# Mutating a minibinder against a bacterial S4 domain-containing protein

The target is a bacterial RNA-binding S4 domain-containing protein, or possibly one domain of it: METTKVKIRIDKYLWAICLFKTRTLATEACDKGKVKWNGTAVKASKNVHLGEEYEVKTEAKKWVIKVTGLLDARVQY

The starting design is a 73-residue minibinder: MEEKTVTFKEFRKFMDELQKEPDSRYEIGEIRLVVNGNIIEMEIEYYEKNEDGSEKKSYILIRKIRFKVKEDQ

Predicted structure:
């Protein structure tokens, strides 16, 4: 179904859930190896899929993000 | 469990404040999010700081919050 099959990059996703203030900061975090999937740093362009779990290090905190549902294309960015 | 309905603006403010929270008596360890569309379940680990600023490992308190995030207007 087209409306529930959203493609979203991990950098945009992390910004959309308010983990980073700007998309640029989320992209930089990926480039610096701060965002990992299955123990491996991901490129900012990696698409997010249901069931994935990400480890994210922000400047002050360590986060684990489990994706069990994706937002519609109407998500504010 | 705490339950909150918030706008995106309010959720962003909470996330910003959580990341800026002063480290006085407690350290925040790992924060776990389970994200299902506009429903975000958050678990926050807290543990006491030592006098020298190192983390105490003797106790972890888990705070659980379910956010329902709605659109701003």
């Amino acid at each position: 179904m087209e409306t529930t099959k959203v493609k979203i990059r991990i950098d945009k996703y992390l910004w959309a859930i308010c983990l980073f203030k700007t998309r640029t900061l989320a992209t930089e975090a990926c480039d610096k190896g701060k965002v990992k999937w299955n123990g491996t740093a991901v490129k900012a362009s990696k698409n997010v899929h249901l069931g994935e779990e990400y480890e994210v290090k922000t400047e002050a905190k360590k986060w684990v993000i489990k994706v069990t549902g994706l937002l519609d294309a109407r998500v504010q960015y | 469990m705490e339950e909150k309905t918030v706008t995106f603006k309010e959720f962003r403010k909470f996330m910003d404040e959580l990341q800026k929270e002063p480290d006085s008596r407690y350290e925040i360890g790992e924060i776990r999010l389970v994200v299902n569309g506009n429903i975000i379940e958050m678990e926050i680990e807290y543990y006491e700081k030592n006098e020298d600023g190192s983390e105490k490992k003797s106790y972890i308190l888990i705070r659980k919050i379910r956010f329902k995030v709605k659109e701003d207007q």

The site has two parts. The binder's second strand pairs with the target's Lys62–Gly69 stretch, with Ile31, Leu33 and Val35 supplying backbone hydrogen bonds and hydrophobic contacts. Alongside it, the binder's first helix lies over the target's Cys18–Lys21 loop and reaches Trp63. Every structure and binding outcome here is computed, and none has been measured.

Each mutant is compared with the working design, the best so far, which is initially the starting sequence.

## Ile31Leu

Ile31Leu is predicted to weaken binding and is not kept. Leucine preserves the strand pairing and still touches the target's Lys61 and Trp63, though further along, the binder's Gly37 loses its backbone bond to target Gly69. Local contacts explain little; perhaps β-branched isoleucine holds the strand's shape better.

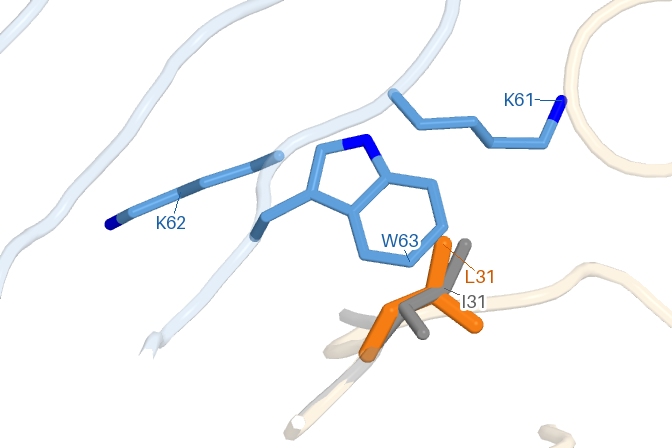
Ile31Leu beside target Lys61, Lys62 and Trp63, with the old side chain gray, the new one orange and target residues blue. Dashes in these pictures mark polar contacts in a single prediction; only those that persist from model to model count as bonds in the text.

## Lys20Glu

Lys20Glu is predicted to be neutral, so the working design stands. In the binder's helix, it turns a like-charge approach to target Lys21 into a salt bridge, while binder Met15 loses touch with target Leu19. Surface ion pairs compete with water, which may be why this one buys nothing.

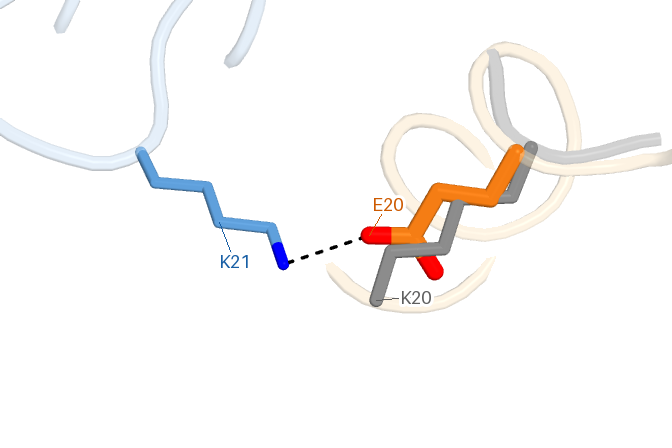
Lys20Glu and the target's Lys21.

## Phe11Ala, Arg12Phe and Glu71Asp

With Phe11Ala, Arg12Phe and Glu71Asp, the modelled interaction gets much weaker, and all are dropped. Arg12 donates hydrogen bonds to the backbone of target Trp15 and Phe20. Phenylalanine lies against the target's Cys18, Phe20 and Lys21 but cannot replace those bonds. Ala11 offers Cys18 a smaller surface, and loop residue 71 loses only a glancing contact. The helix mutations are the likelier culprits, though neither is isolated.

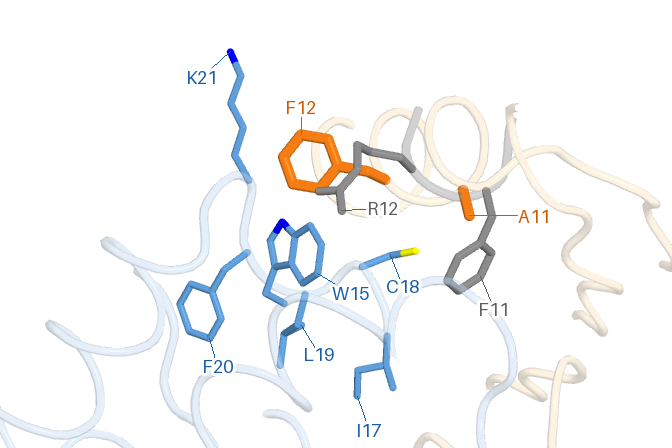
Arg12Phe and Phe11Ala against the target segment from Trp15 to Lys21.

## Gln19Ser

Gln19Ser is predicted to be deleterious and is set aside. From the binder's helix, glutamine hydrogen-bonds to the target's Thr58 and Leu19 backbone and touches Trp63. Serine leaves only a backbone bond to target Lys61, and binder Arg12 also loses its hydrogen bonds. The side chain seems too short for this position.

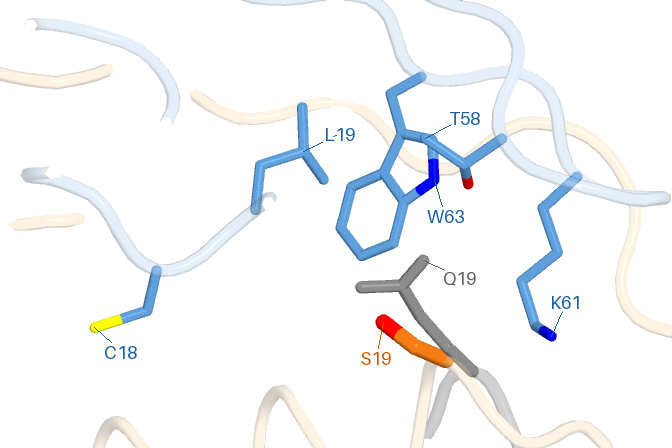
Gln19Ser with target Leu19, Thr58, Lys61 and Trp63.

## Glu30Gln, Leu33Trp and Glu71Gln

Combining Glu30Gln, Leu33Trp and Glu71Gln is predicted to weaken binding severely, and the working design is unchanged. The complex cannot be placed reliably, so there are no new contacts to read. Leu33 normally sits mid-strand against target Trp63 and Ile65, where tryptophan may simply not fit.

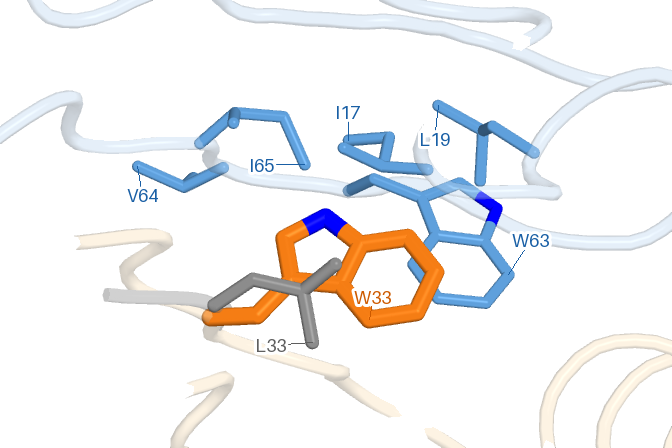
Leu33Trp laid onto the earlier design's pose, near target Trp63, Val64 and Ile65.

## Arg32Ile

Arg32Ile leaves predicted binding about the same and is not adopted. This strand residue gives up a salt bridge to target Glu53 and contact with Val64, leaning instead on target Lys66. The bridge appears dispensable, or at least replaceable by nonpolar contact.

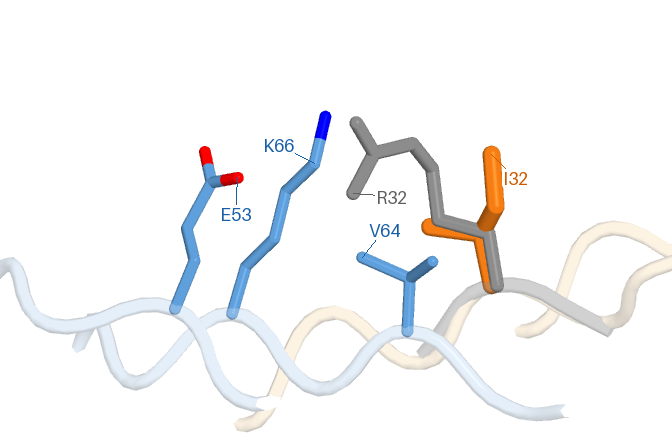
Arg32Ile among target Glu53, Val64 and Lys66.

## Asp16Glu and Asn36Leu

The modelled interaction gets weaker with Asp16Glu and Asn36Leu, so neither is retained. Helix residue 16 loses its contact with target Lys21. Leu36 touches target Thr68 as asparagine did, but the neighbouring Val35 loses its backbone bond to that threonine, and binder Arg12 releases the target backbone. Either mutation could be responsible.

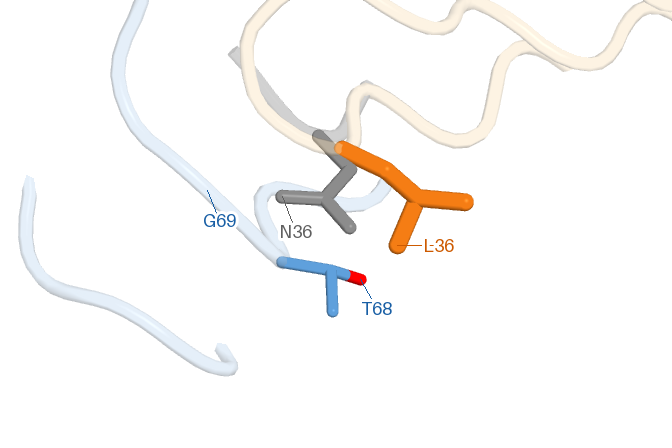
Asn36Leu next to target Thr68 and Gly69.

## Ile31Gln, Leu33Val and Val35Leu

Ile31Gln, Leu33Val and Val35Leu together are predicted to be strongly deleterious and are discarded. No dependable binding arrangement emerges. The strand's main hydrophobic anchors become polar, smaller and larger respectively, which plausibly spoils their fit against the target's Trp63, Ile65 and Ile17.

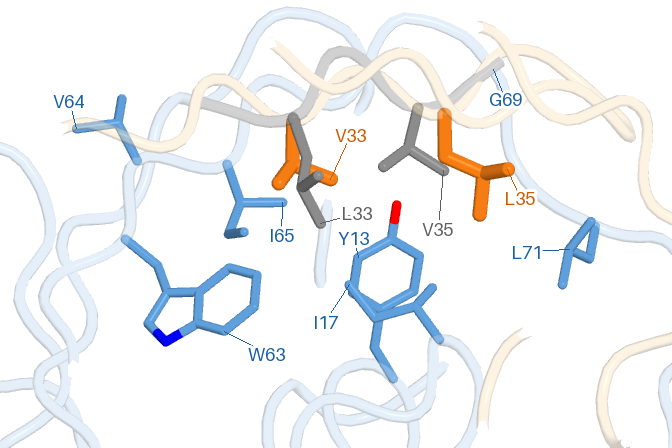
Val35Leu and Leu33Val laid onto the earlier design's pose, near target Ile17, Trp63 and Ile65.

## Arg32Tyr, Val34Trp and Gly37Ile

For Arg32Tyr, Val34Trp and Gly37Ile, the predicted effect is neutral, and the working design stays. Tyr32 keeps contact with target Val64 without the salt bridge, and Trp34 spans target Lys66 and Thr68. In the following loop, Ile37 reaches target Leu71 but lacks glycine's backbone bond to Gly69. Binder Glu30 shifts from target Val64 to a salt bridge with Lys62. Gains and losses may cancel, but these positions evidently accommodate bulk.

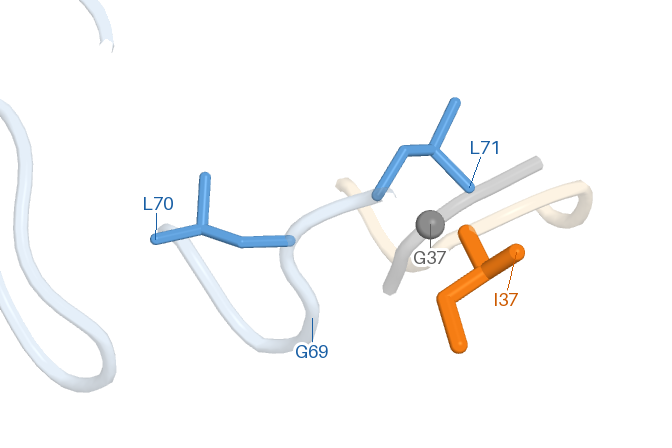
Gly37Ile beside target Gly69, Leu70 and Leu71.

## Arg32Gln and Val35Leu

Arg32Gln with Val35Leu is predicted to weaken binding sharply and goes no further. Gln32 only grazes the target. Leu35 adds target Tyr13 and Leu71 to its Ile17 contact, yet loses the backbone bonds to Lys66 and Thr68; the hydrogen bonds from binder Arg12 and Gly37 go too. Since other replacements of Arg32 are tolerated, suspicion falls on leucine prying the strands apart.

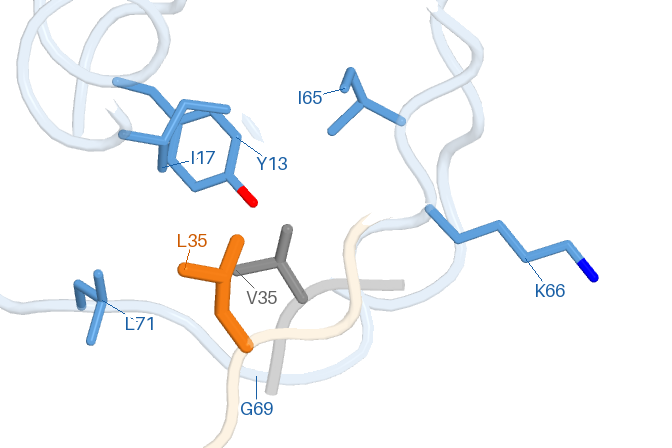
Val35Leu with target Tyr13, Ile17, Lys66, Gly69 and Leu71.

## Ile28Phe, Glu30Arg and Asn36Pro

Ile28Phe, Glu30Arg and Asn36Pro make the modelled interaction far weaker, and none is kept. Phe28 loses isoleucine's contact with target Lys61. Arg30 still touches target Val64 but brings positive charge to a lysine-rich strand. Pro36, which lacks an amide hydrogen and suits strands poorly, only brushes target Thr68 and Gly69. Binder Arg12 again loses its hydrogen bonds, and the blame cannot be apportioned.

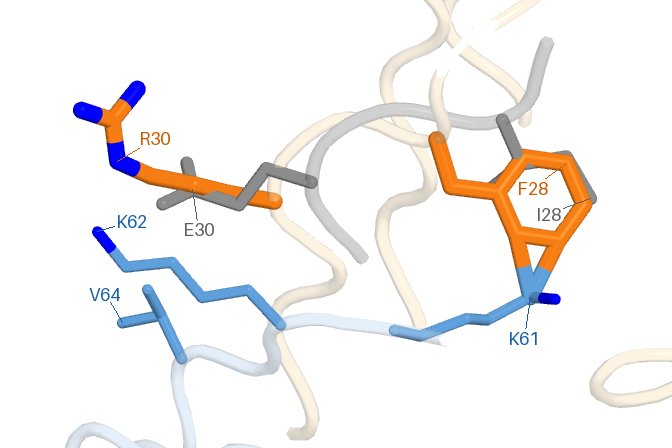
Glu30Arg and Ile28Phe near target Lys61, Lys62 and Val64.

## Gln19Glu

Gln19Glu is predicted to strengthen binding, and this mutant becomes the working design. Glutamate keeps the bond to target Thr58 and trades the Leu19 and Trp63 contacts for hydrogen bonds to the backbone of Glu59 and Ala60. The binder's own backbone now engages target Lys61, and binder Leu18 meets Trp63. A carboxylate is a good acceptor for loop amides, and unlike serine it has the length to reach them, which probably explains the gain.

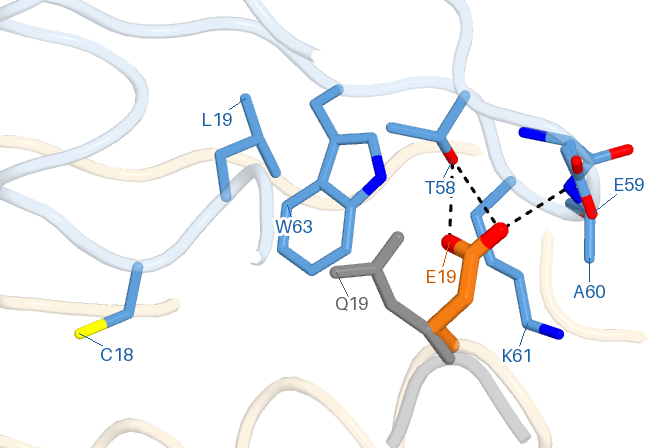
Gln19Glu with target Thr58, Glu59, Ala60, Lys61 and Trp63.

## Met15Leu and Asn36Leu

Met15Leu paired with Asn36Leu is predicted to be deleterious, leaving the Gln19Glu design in place. Leu15 holds target Cys18 and Trp63 but not Leu19, while Leu36 stays against target Thr68. Binder Arg12 swaps its usual partners for the target's Leu19 backbone, and binder Glu19 loses its bond to Glu59. Both Asn36Leu mutants disturb Arg12, although each also carries a helix mutation that could do so.

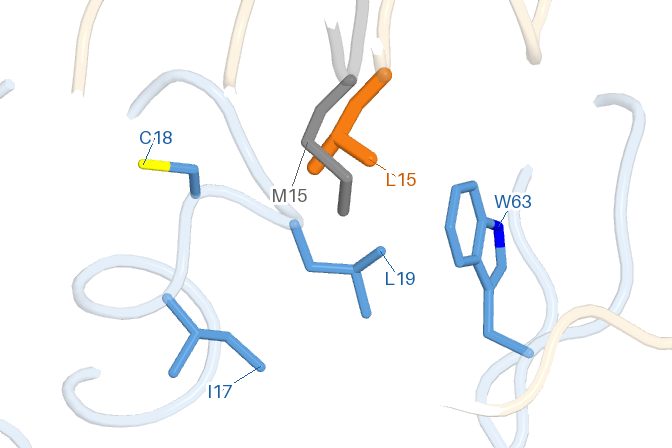
Met15Leu beside target Cys18, Leu19 and Trp63.

## Glu30Ile and Gly37Tyr

With Glu30Ile and Gly37Tyr, the modelled interaction gets stronger, and both join the working design. Ile30 gives target Val64 a nonpolar, strand-favoring partner. Tyr37 reaches target Leu71 while keeping the backbone bond to Gly69, a combination Ile37 did not achieve. Binder Asp16 gains a salt bridge to target Lys21, and Arg32 loses its contacts. Either mutation, or both, may supply the benefit.

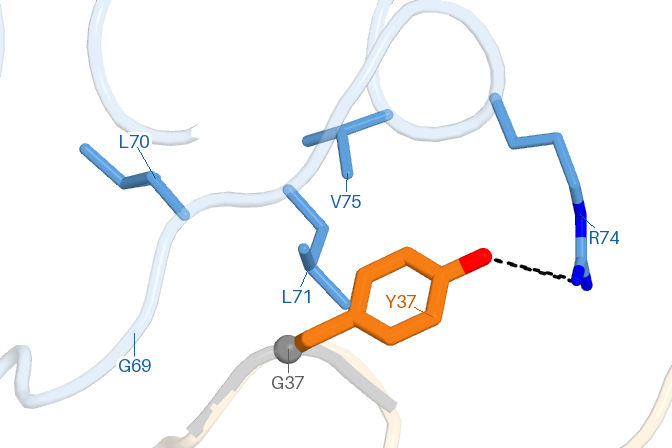
Gly37Tyr near target Gly69, Leu71, Arg74 and Val75.

## Phe8Tyr, Ile60Pro and Glu71Lys

Phe8Tyr, Ile60Pro and Glu71Lys are together predicted to be beneficial, and all are carried forward. Phe8 has no persistent target contact, whereas tyrosine hydrogen-bonds to the backbone of target Ala16 and rests against Ala16 and Cys18. Binder Asp16's salt bridge disappears. The new hydroxyl is the natural explanation, since binder loop residues 60 and 71 stay clear of the target, but they could act through fold or charge.

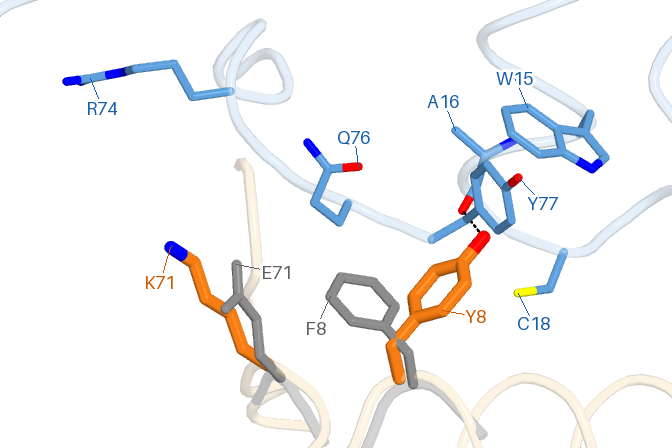
Phe8Tyr and Glu71Lys, with target residues including Ala16, Cys18 and Arg74.

## Arg12Glu and Leu33Glu

Arg12Glu plus Leu33Glu is predicted to weaken binding greatly and is rejected. The binder adopts a different pose. Glu12 still touches target Cys18 but cannot donate arginine's hydrogen bonds. Glu33 abandons target Trp63, Ile65 and the strand pairing, merely skimming Asp72 and Ala73. Burying a carboxylate in leucine's place is probably too costly.

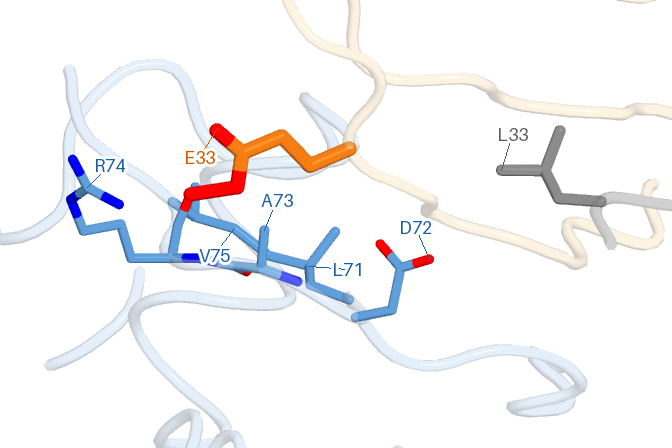
Leu33Glu near target Leu71 to Val75, with the old binder laid onto the new pose.

## The resulting design

The best design carries Phe8Tyr, Gln19Glu, Glu30Ile, Gly37Tyr, Ile60Pro and Glu71Lys. It has a confidently modelled interface and is predicted to bind far more strongly than the starting design.

Its sequence is: MEEKTVTYKEFRKFMDELEKEPDSRYEIGIIRLVVNYNIIEMEIEYYEKNEDGSEKKSYPLIRKIRFKVKKDQ

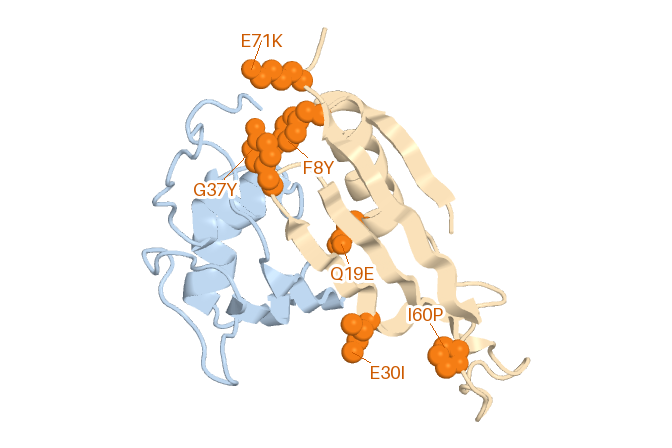
The final complex, with the target pale blue, the binder pale orange and side chains that differ from the start as orange spheres.

## What this target wants

The predictions favor a binder strand paired along target Lys62–Gly69, with closely fitted hydrophobic side chains at Ile31, Leu33 and Val35. Every mutant altering these fares worse, though only Ile31Leu is tested alone. Binder positions 32 and 34 are more permissive, and the favored design has nonpolar Ile30 on target Val64 and aromatic Tyr37 on target Leu71.

On the binder's helix, they favor Phe11 and Met15 over target Cys18, surrounded by polar groups that reach the target backbone: Tyr8 to Ala16, Arg12 to Trp15 and Phe20, and Glu19 to Glu59 and Ala60. Glu19 has the clearest individual support.

The models argue against shortening binder residue 19, displacing Arg12, or putting bulk or charge into the strand's anchors; replacing Asn36 is also suspect. Surface salt bridges appear to count for little, and extra hydrophobic contact does not seem to repay lost strand pairing.